Mutations in a nanobody directed at a ribosomal L7/L12 domain protein

The target was the ribosomal protein L7/L12 C-terminal domain-containing protein from Corynebacterium.

Target sequence: MKFIYGFATLCFLLTAVTYYMGGRWGWGTAILILGIGTAILTYVEFKKPPRVEFTASVANSIPDDTKVEVARLKRDGDTVSATRCLREAVPGLSLPDAKDAVERFF

Starting nanobody, numbered sequentially along its chain: QVQLVESGGGLVQPGGRLRLSCAASGFDFDDANMQWYRQSPGTERELVAAINADGRFTDYGDSVKGRFTISRDNAKTTVYLEMNSLKPEDTATYYCSALTPDGLYWGRGTQVTVSS

All structures here were modelled, so every effect on binding is a prediction, not a measurement.

The first trial changed the binder's phenylalanine 57 to tyrosine, in CDR2, and left its predicted grip on the target about the same. Both rings packed against the target's Arg104, and the added hydroxyl found no partner. The starting design remained the current lead.

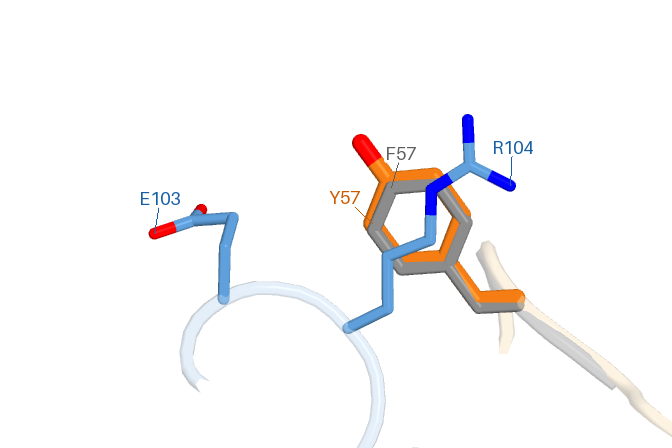
Phenylalanine 57 to tyrosine near the target's Glu103 and Arg104, with the old side chain gray, the new one orange and target residues blue. Each close-up shows one of several predicted models, with close polar atoms joined by dashes; the text counts only contacts that most of the models share.

With phenylalanine 57 to proline and, in CDR3, proline 101 to aspartate, the model appeared to leave the nanobody worse at binding. Phe57 had rested on the target's Arg104, and Pro101 on its Ala71, Arg72 and Arg75. The variant could not be placed reliably, so its contacts were unknown and neither mutation could be singled out.

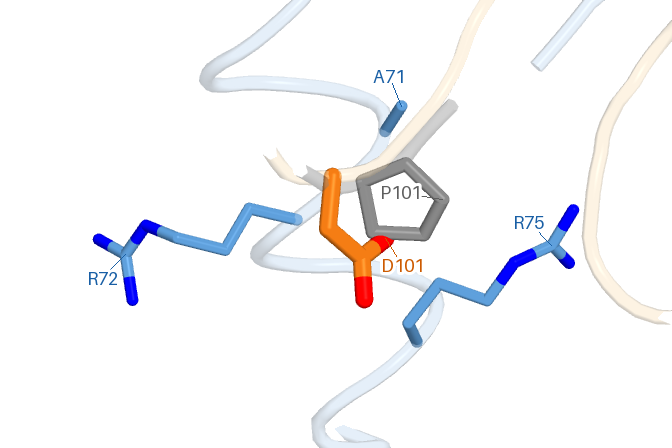
Proline 101 to aspartate, with the target's Ala71, Arg72 and Arg75.

Once the binder acquired leucine 99 to arginine, the complex was predicted to be far less stable. This CDR3 leucine had nestled against the target's Lys67, Val68 and Phe106. No dependable binding arrangement emerged for the variant, but a long, positive side chain would plausibly be unwelcome in a largely nonpolar spot beside a lysine.

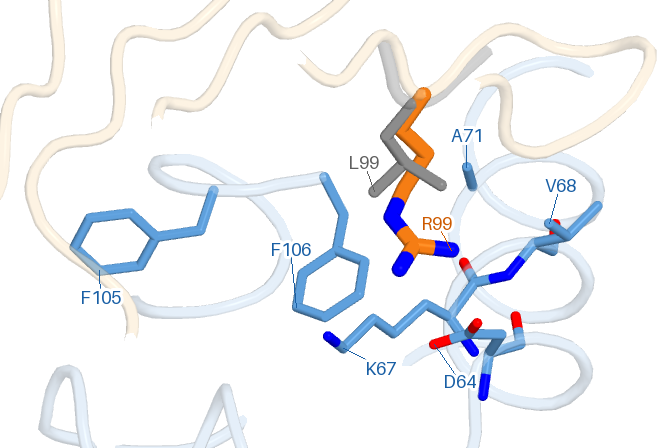
Leucine 99 to arginine, overlaid on the earlier design's pose, among the target's Asp64, Lys67, Val68, Ala71, Phe105 and Phe106.

Next to the current lead, the phenylalanine 57 to glutamate variant was predicted to bind worse. Glu57 still lay against the target's Arg104 and even formed a salt bridge with it. Elsewhere, the binder's Asn33 stopped packing on the target's Phe106, and Pro101 lost the target's Ala71. An exposed charge pair pays for the water it displaces, and this one was perhaps poor compensation for a ring.

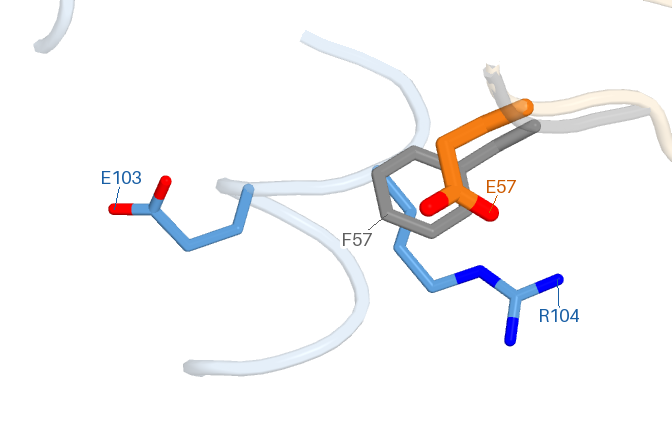
Phenylalanine 57 to glutamate beside the target's Glu103 and Arg104.

Grafting phenylalanine 57 to histidine onto the current lead left its modelled grip essentially unchanged. The smaller ring kept the contact with the target's Arg104, and the binder's Ala50 picked up the target's Phe105. The position seemed to accept a range of flat rings, which can lie comfortably along an arginine.

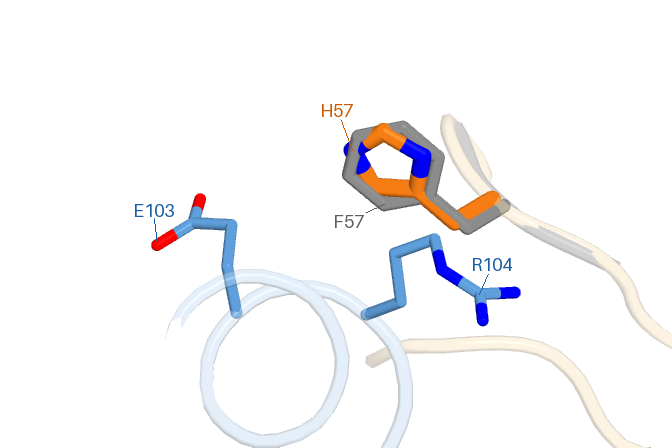
Phenylalanine 57 to histidine, with the target's Glu103 and Arg104.

In the model, phenylalanine 57 to tyrosine together with glycine 103 to serine made the nanobody better at binding, and this became the current lead. Tyr57 packed on the target's Arg104 as before. Ser103, in CDR3, only grazed the target's Val68, as the glycine had, while Pro101 lost the target's Ala71. Since the tyrosine alone had been neutral, the serine or the pairing probably mattered, though the contacts did not show how.

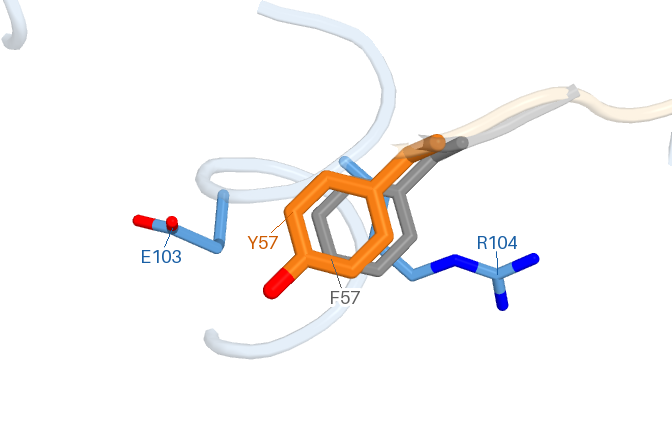
Phenylalanine 57 to tyrosine, with the target's Glu103 and Arg104.

Given arginine 56 to serine in CDR2 and leucine 104 to valine in CDR3, the complex was expected to be less stable. Arg56 had only brushed the target's Glu103, and Ser56 made no lasting contact. Val104 kept the leucine's packing on the target's Asp64, and the binder's Asp59 gained a hydrogen bond to the backbone of the target's Ala56. These small shifts did not explain the decline or assign it to either mutation.

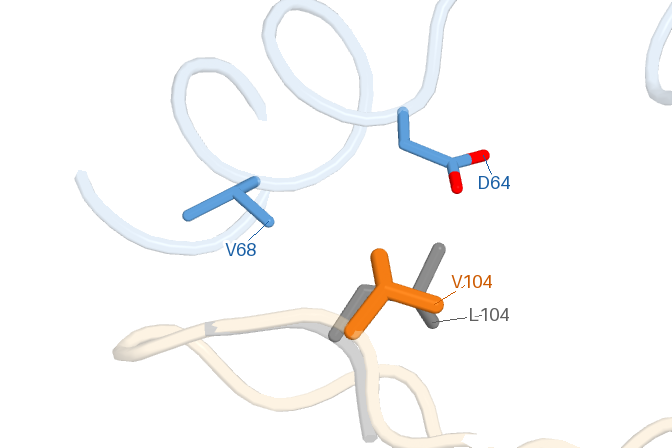
Leucine 104 to valine near the target's Asp64 and Val68.

Compared with the current lead, the arginine 56 to tryptophan variant was predicted to bind about equally well. It exchanged a glancing contact with the target's Glu103 for packing on Arg104. The binder's Tyr57 already lay against that arginine, so a second ring may have had little to add.

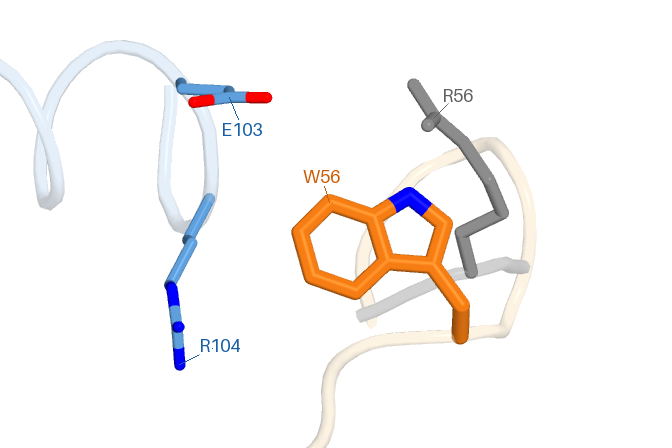
Arginine 56 to tryptophan, with the target's Glu103 and Arg104.

Introducing aspartate 59 to isoleucine, in CDR2, improved the predicted grip, and the mutation was carried forward. The aspartate had packed only on the target's Phe105, whereas the isoleucine reached Phe54, Thr55 and Ala56 as well. The binder's Tyr57 also gained contact with Phe105. This mostly nonpolar patch probably suited an uncharged side chain that could span it better than a short carboxylate that favors water.

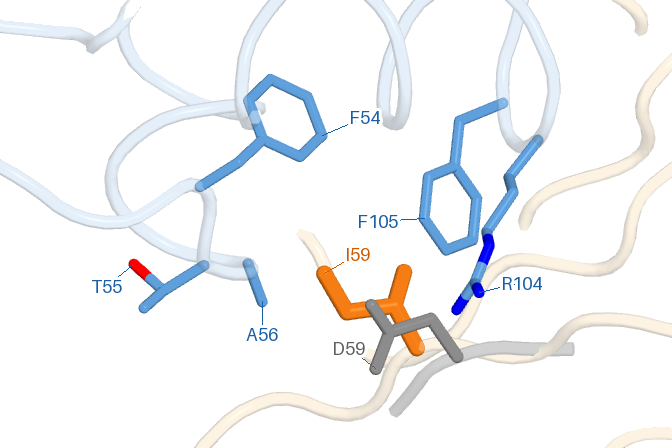
Aspartate 59 to isoleucine among the target's Phe54, Thr55, Ala56, Arg104 and Phe105.

Threonine 58 to lysine with leucine 99 to methionine appeared, in the model, to leave the binder far worse at binding. Thr58, in CDR2, had skimmed the target's Phe105, and Lys58 held no steady contact. Met99 kept the target's Lys67 and Phe106 but traded Val68 and Ala71 for Phe105, which the binder's Tyr57 no longer touched. Leucine's branched shape may have fitted this helix better, although the lysine could also have been responsible.

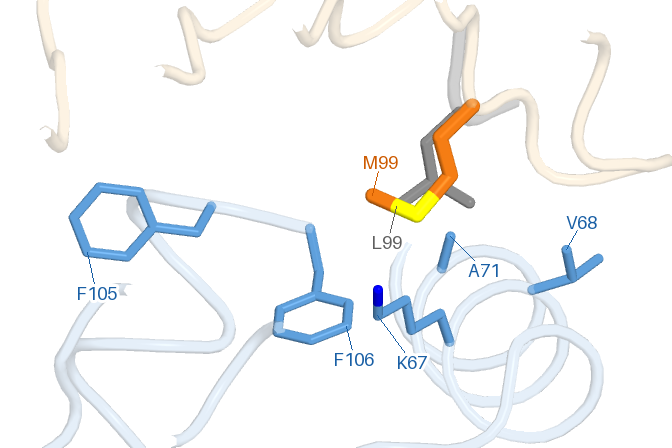
Leucine 99 to methionine, with the target's Lys67, Val68, Ala71, Phe105 and Phe106.

With isoleucine 59 to glutamine and serine 103 to isoleucine, the complex was computed to be about as stable as before. Gln59 still packed on the target's Ala56 and Phe105, and now hydrogen bonded to the backbone of Phe54 and Thr55 instead of packing on them. Ile103 stayed at the fringe of the target's Val68. Unless the two effects cancelled, a neutral amide could stand in for isoleucine at 59. The current lead was retained.

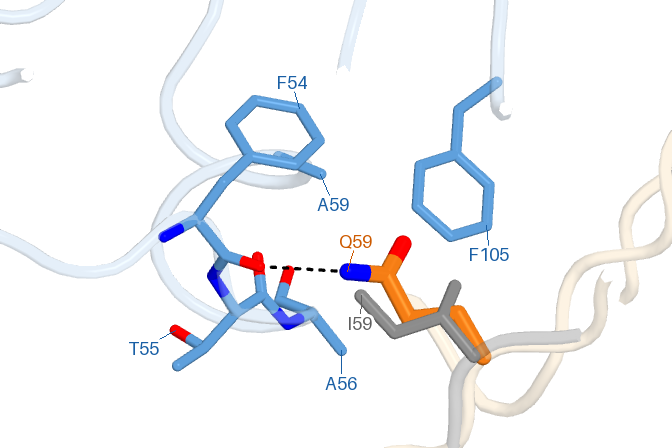
Isoleucine 59 to glutamine, with the target's Phe54, Thr55, Ala56, Ala59 and Phe105.

Set against the current lead, the variant with asparagine 52 to threonine and leucine 104 to methionine was predicted to bind better, and it took over as lead. In CDR2, Asn52 had scarcely reached the target's Arg104, while Thr52 packed on both Arg104 and Phe105. Met104 kept the target's Asp64 and added Lys67. The binder's Leu47 and Ala50 also met Phe105, while Tyr57 left that ring and hydrogen bonded to the target's Glu103. A hydrogen bond from the binder's Tyr37 to Lys67 was lost. Fuller packing plausibly drove the gain, but the two mutations were not tested separately.

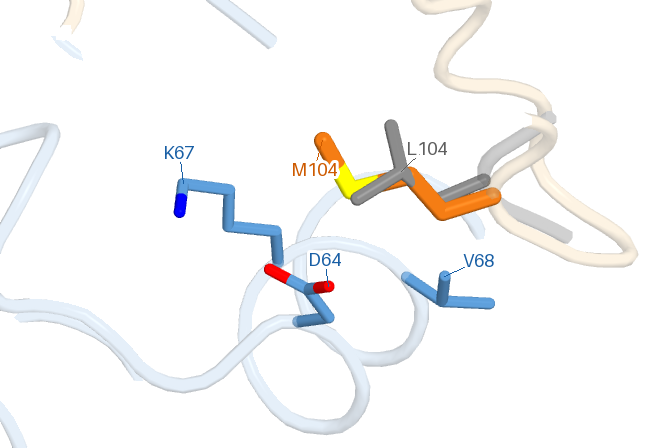
Leucine 104 to methionine beside the target's Asp64, Lys67 and Val68.

Adding alanine 50 to proline and aspartate 102 to glutamate greatly loosened the modelled grip. Pro50 still touched the target's Phe105, Glu102 preserved the CDR3 salt bridge to the target's Arg75, and the binder's Tyr37 regained Lys67, so the contacts offered no explanation. Proline lacks a backbone amide hydrogen and might have disturbed the strand leading into CDR2, but the longer acid could not be ruled out.

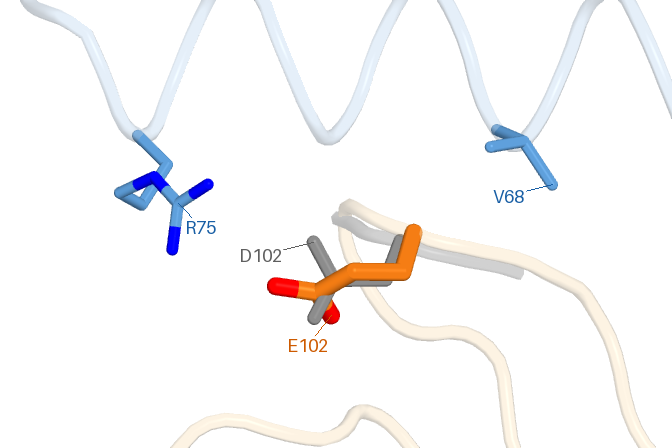
Aspartate 102 to glutamate, with the target's Val68 and Arg75.

In the model, tyrosine 57 to histidine plus proline 101 to alanine left the nanobody no better or worse at binding. His57 packed on the target's Arg104 and hydrogen bonded to it, replacing the tyrosine's bond to Glu103. Ala101 kept the proline's contacts with the target's Arg72 and Arg75, and the binder's Gln35 gained Phe105. Both replacements seemed able to do much the same job as the originals.

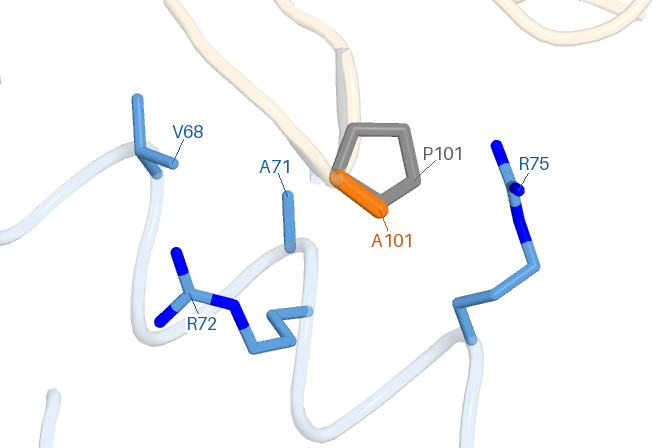
Proline 101 to alanine near the target's Val68, Ala71, Arg72 and Arg75.

When the binder took on asparagine 33 to leucine, in CDR1, the predicted complex became less stable. Asn33 had hydrogen bonded to the backbone of the target's Phe105 and Phe106, whereas leucine could only pack on Phe105. Three other contacts disappeared: the binder's Leu47 with Phe105, Thr52 with Arg104, and Tyr57 with Glu103. Tyr37 regained the target's Lys67 and Pro101 its Ala71, evidently without making up the loss. The amide probably held this end of the target in register.

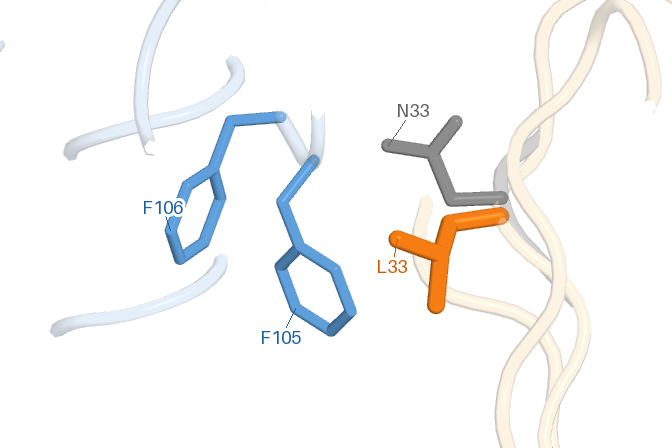
Asparagine 33 to leucine, with the target's Phe105 and Phe106.

Beside the current lead, the variant carrying aspartate 102 to tyrosine and serine 103 to phenylalanine was expected to bind about as well. Tyr102 replaced the salt bridge to the target's Arg75 with a hydrogen bond, and Phe103, for all its bulk, hardly touched the target's Val68. A neutral polar partner for Arg75 therefore seemed sufficient, at least in this pairing.

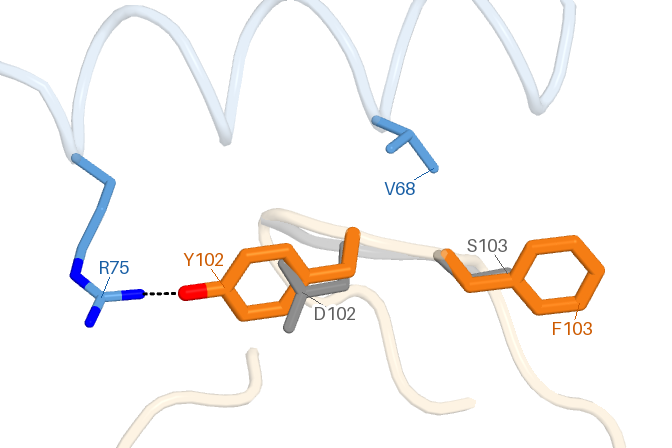
Aspartate 102 to tyrosine and serine 103 to phenylalanine, with the target's Val68 and Arg75.

Grafting on tyrosine 57 to isoleucine and serine 103 to arginine sharply weakened the predicted grip. Ile57 still packed on the target's Arg104 but could not hydrogen bond to Glu103. Arg103 made only marginal contact with the target's Val68, and the binder's Tyr37 recovered its bond to Lys67. Losing the ring may have hurt, as may bringing a positive charge toward a helix rich in lysine and arginine, but the trial could not separate the two.

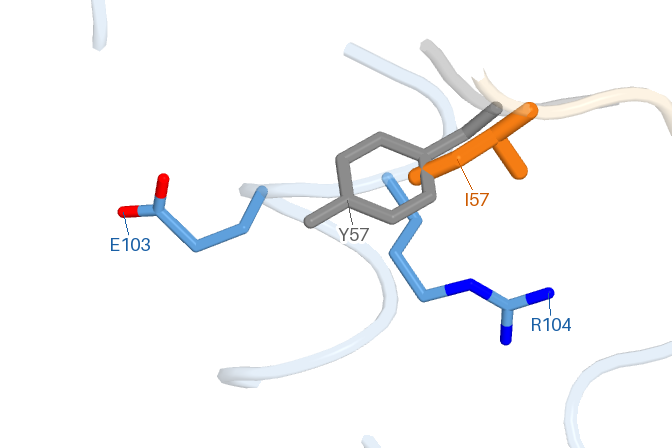
Tyrosine 57 to isoleucine beside the target's Glu103 and Arg104.

The best design overall was the one from the twelfth trial, predicted to bind far better than the start and with a confidently modelled interface. It carried asparagine 52 to threonine, phenylalanine 57 to tyrosine, aspartate 59 to isoleucine, glycine 103 to serine and leucine 104 to methionine.

Final sequence: QVQLVESGGGLVQPGGRLRLSCAASGFDFDDANMQWYRQSPGTERELVAAITADGRYTIYGDSVKGRFTISRDNAKTTVYLEMNSLKPEDTATYYCSALTPDSMYWGRGTQVTVSS

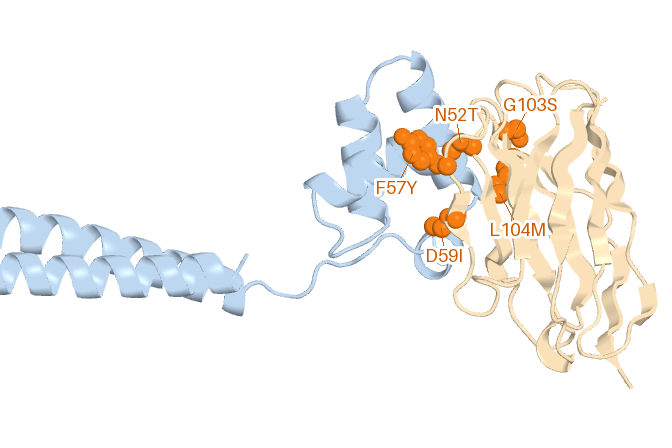
The final complex, with the target pale blue, the binder pale orange and the side chains that differ from the start as orange spheres.

The predictions favored a binder that surrounded the target's Phe105 with nonpolar groups, supplied by Leu47, Ala50, Thr52 and Ile59, and anchored the backbone of Phe105 and Phe106 with the amide of Asn33. Position 59 did best with an uncharged residue that also reached the target's Phe54, Thr55 and Ala56, either isoleucine or apparently glutamine. Position 57 preferred an aromatic ring against the target's Arg104.

Along the target's helix from Asp64 to Arg75, the models favored Leu99 against Lys67 and Val68, a compact residue at 101, and aspartate or possibly tyrosine at 102 facing Arg75. Methionine at 104 covered Asp64 and Lys67, though its own contribution was never isolated. The framework took part too, with Arg45 and Leu47 bonding to the target's Asn60 through backbone groups, and Arg45 and Trp106 engaging Asp64.

The clearest changes to avoid, by these predictions, were arginine at 99, glutamate at 57 and leucine at 33. Proline at 50 or 57, isoleucine at 57, lysine at 58, methionine at 99, aspartate at 101, glutamate at 102 and arginine at 103 were suspect only as members of pairs, as were serine at 56 and valine at 104. On this surface, the models tended to reward well-fitted packing and backbone hydrogen bonds over added charge.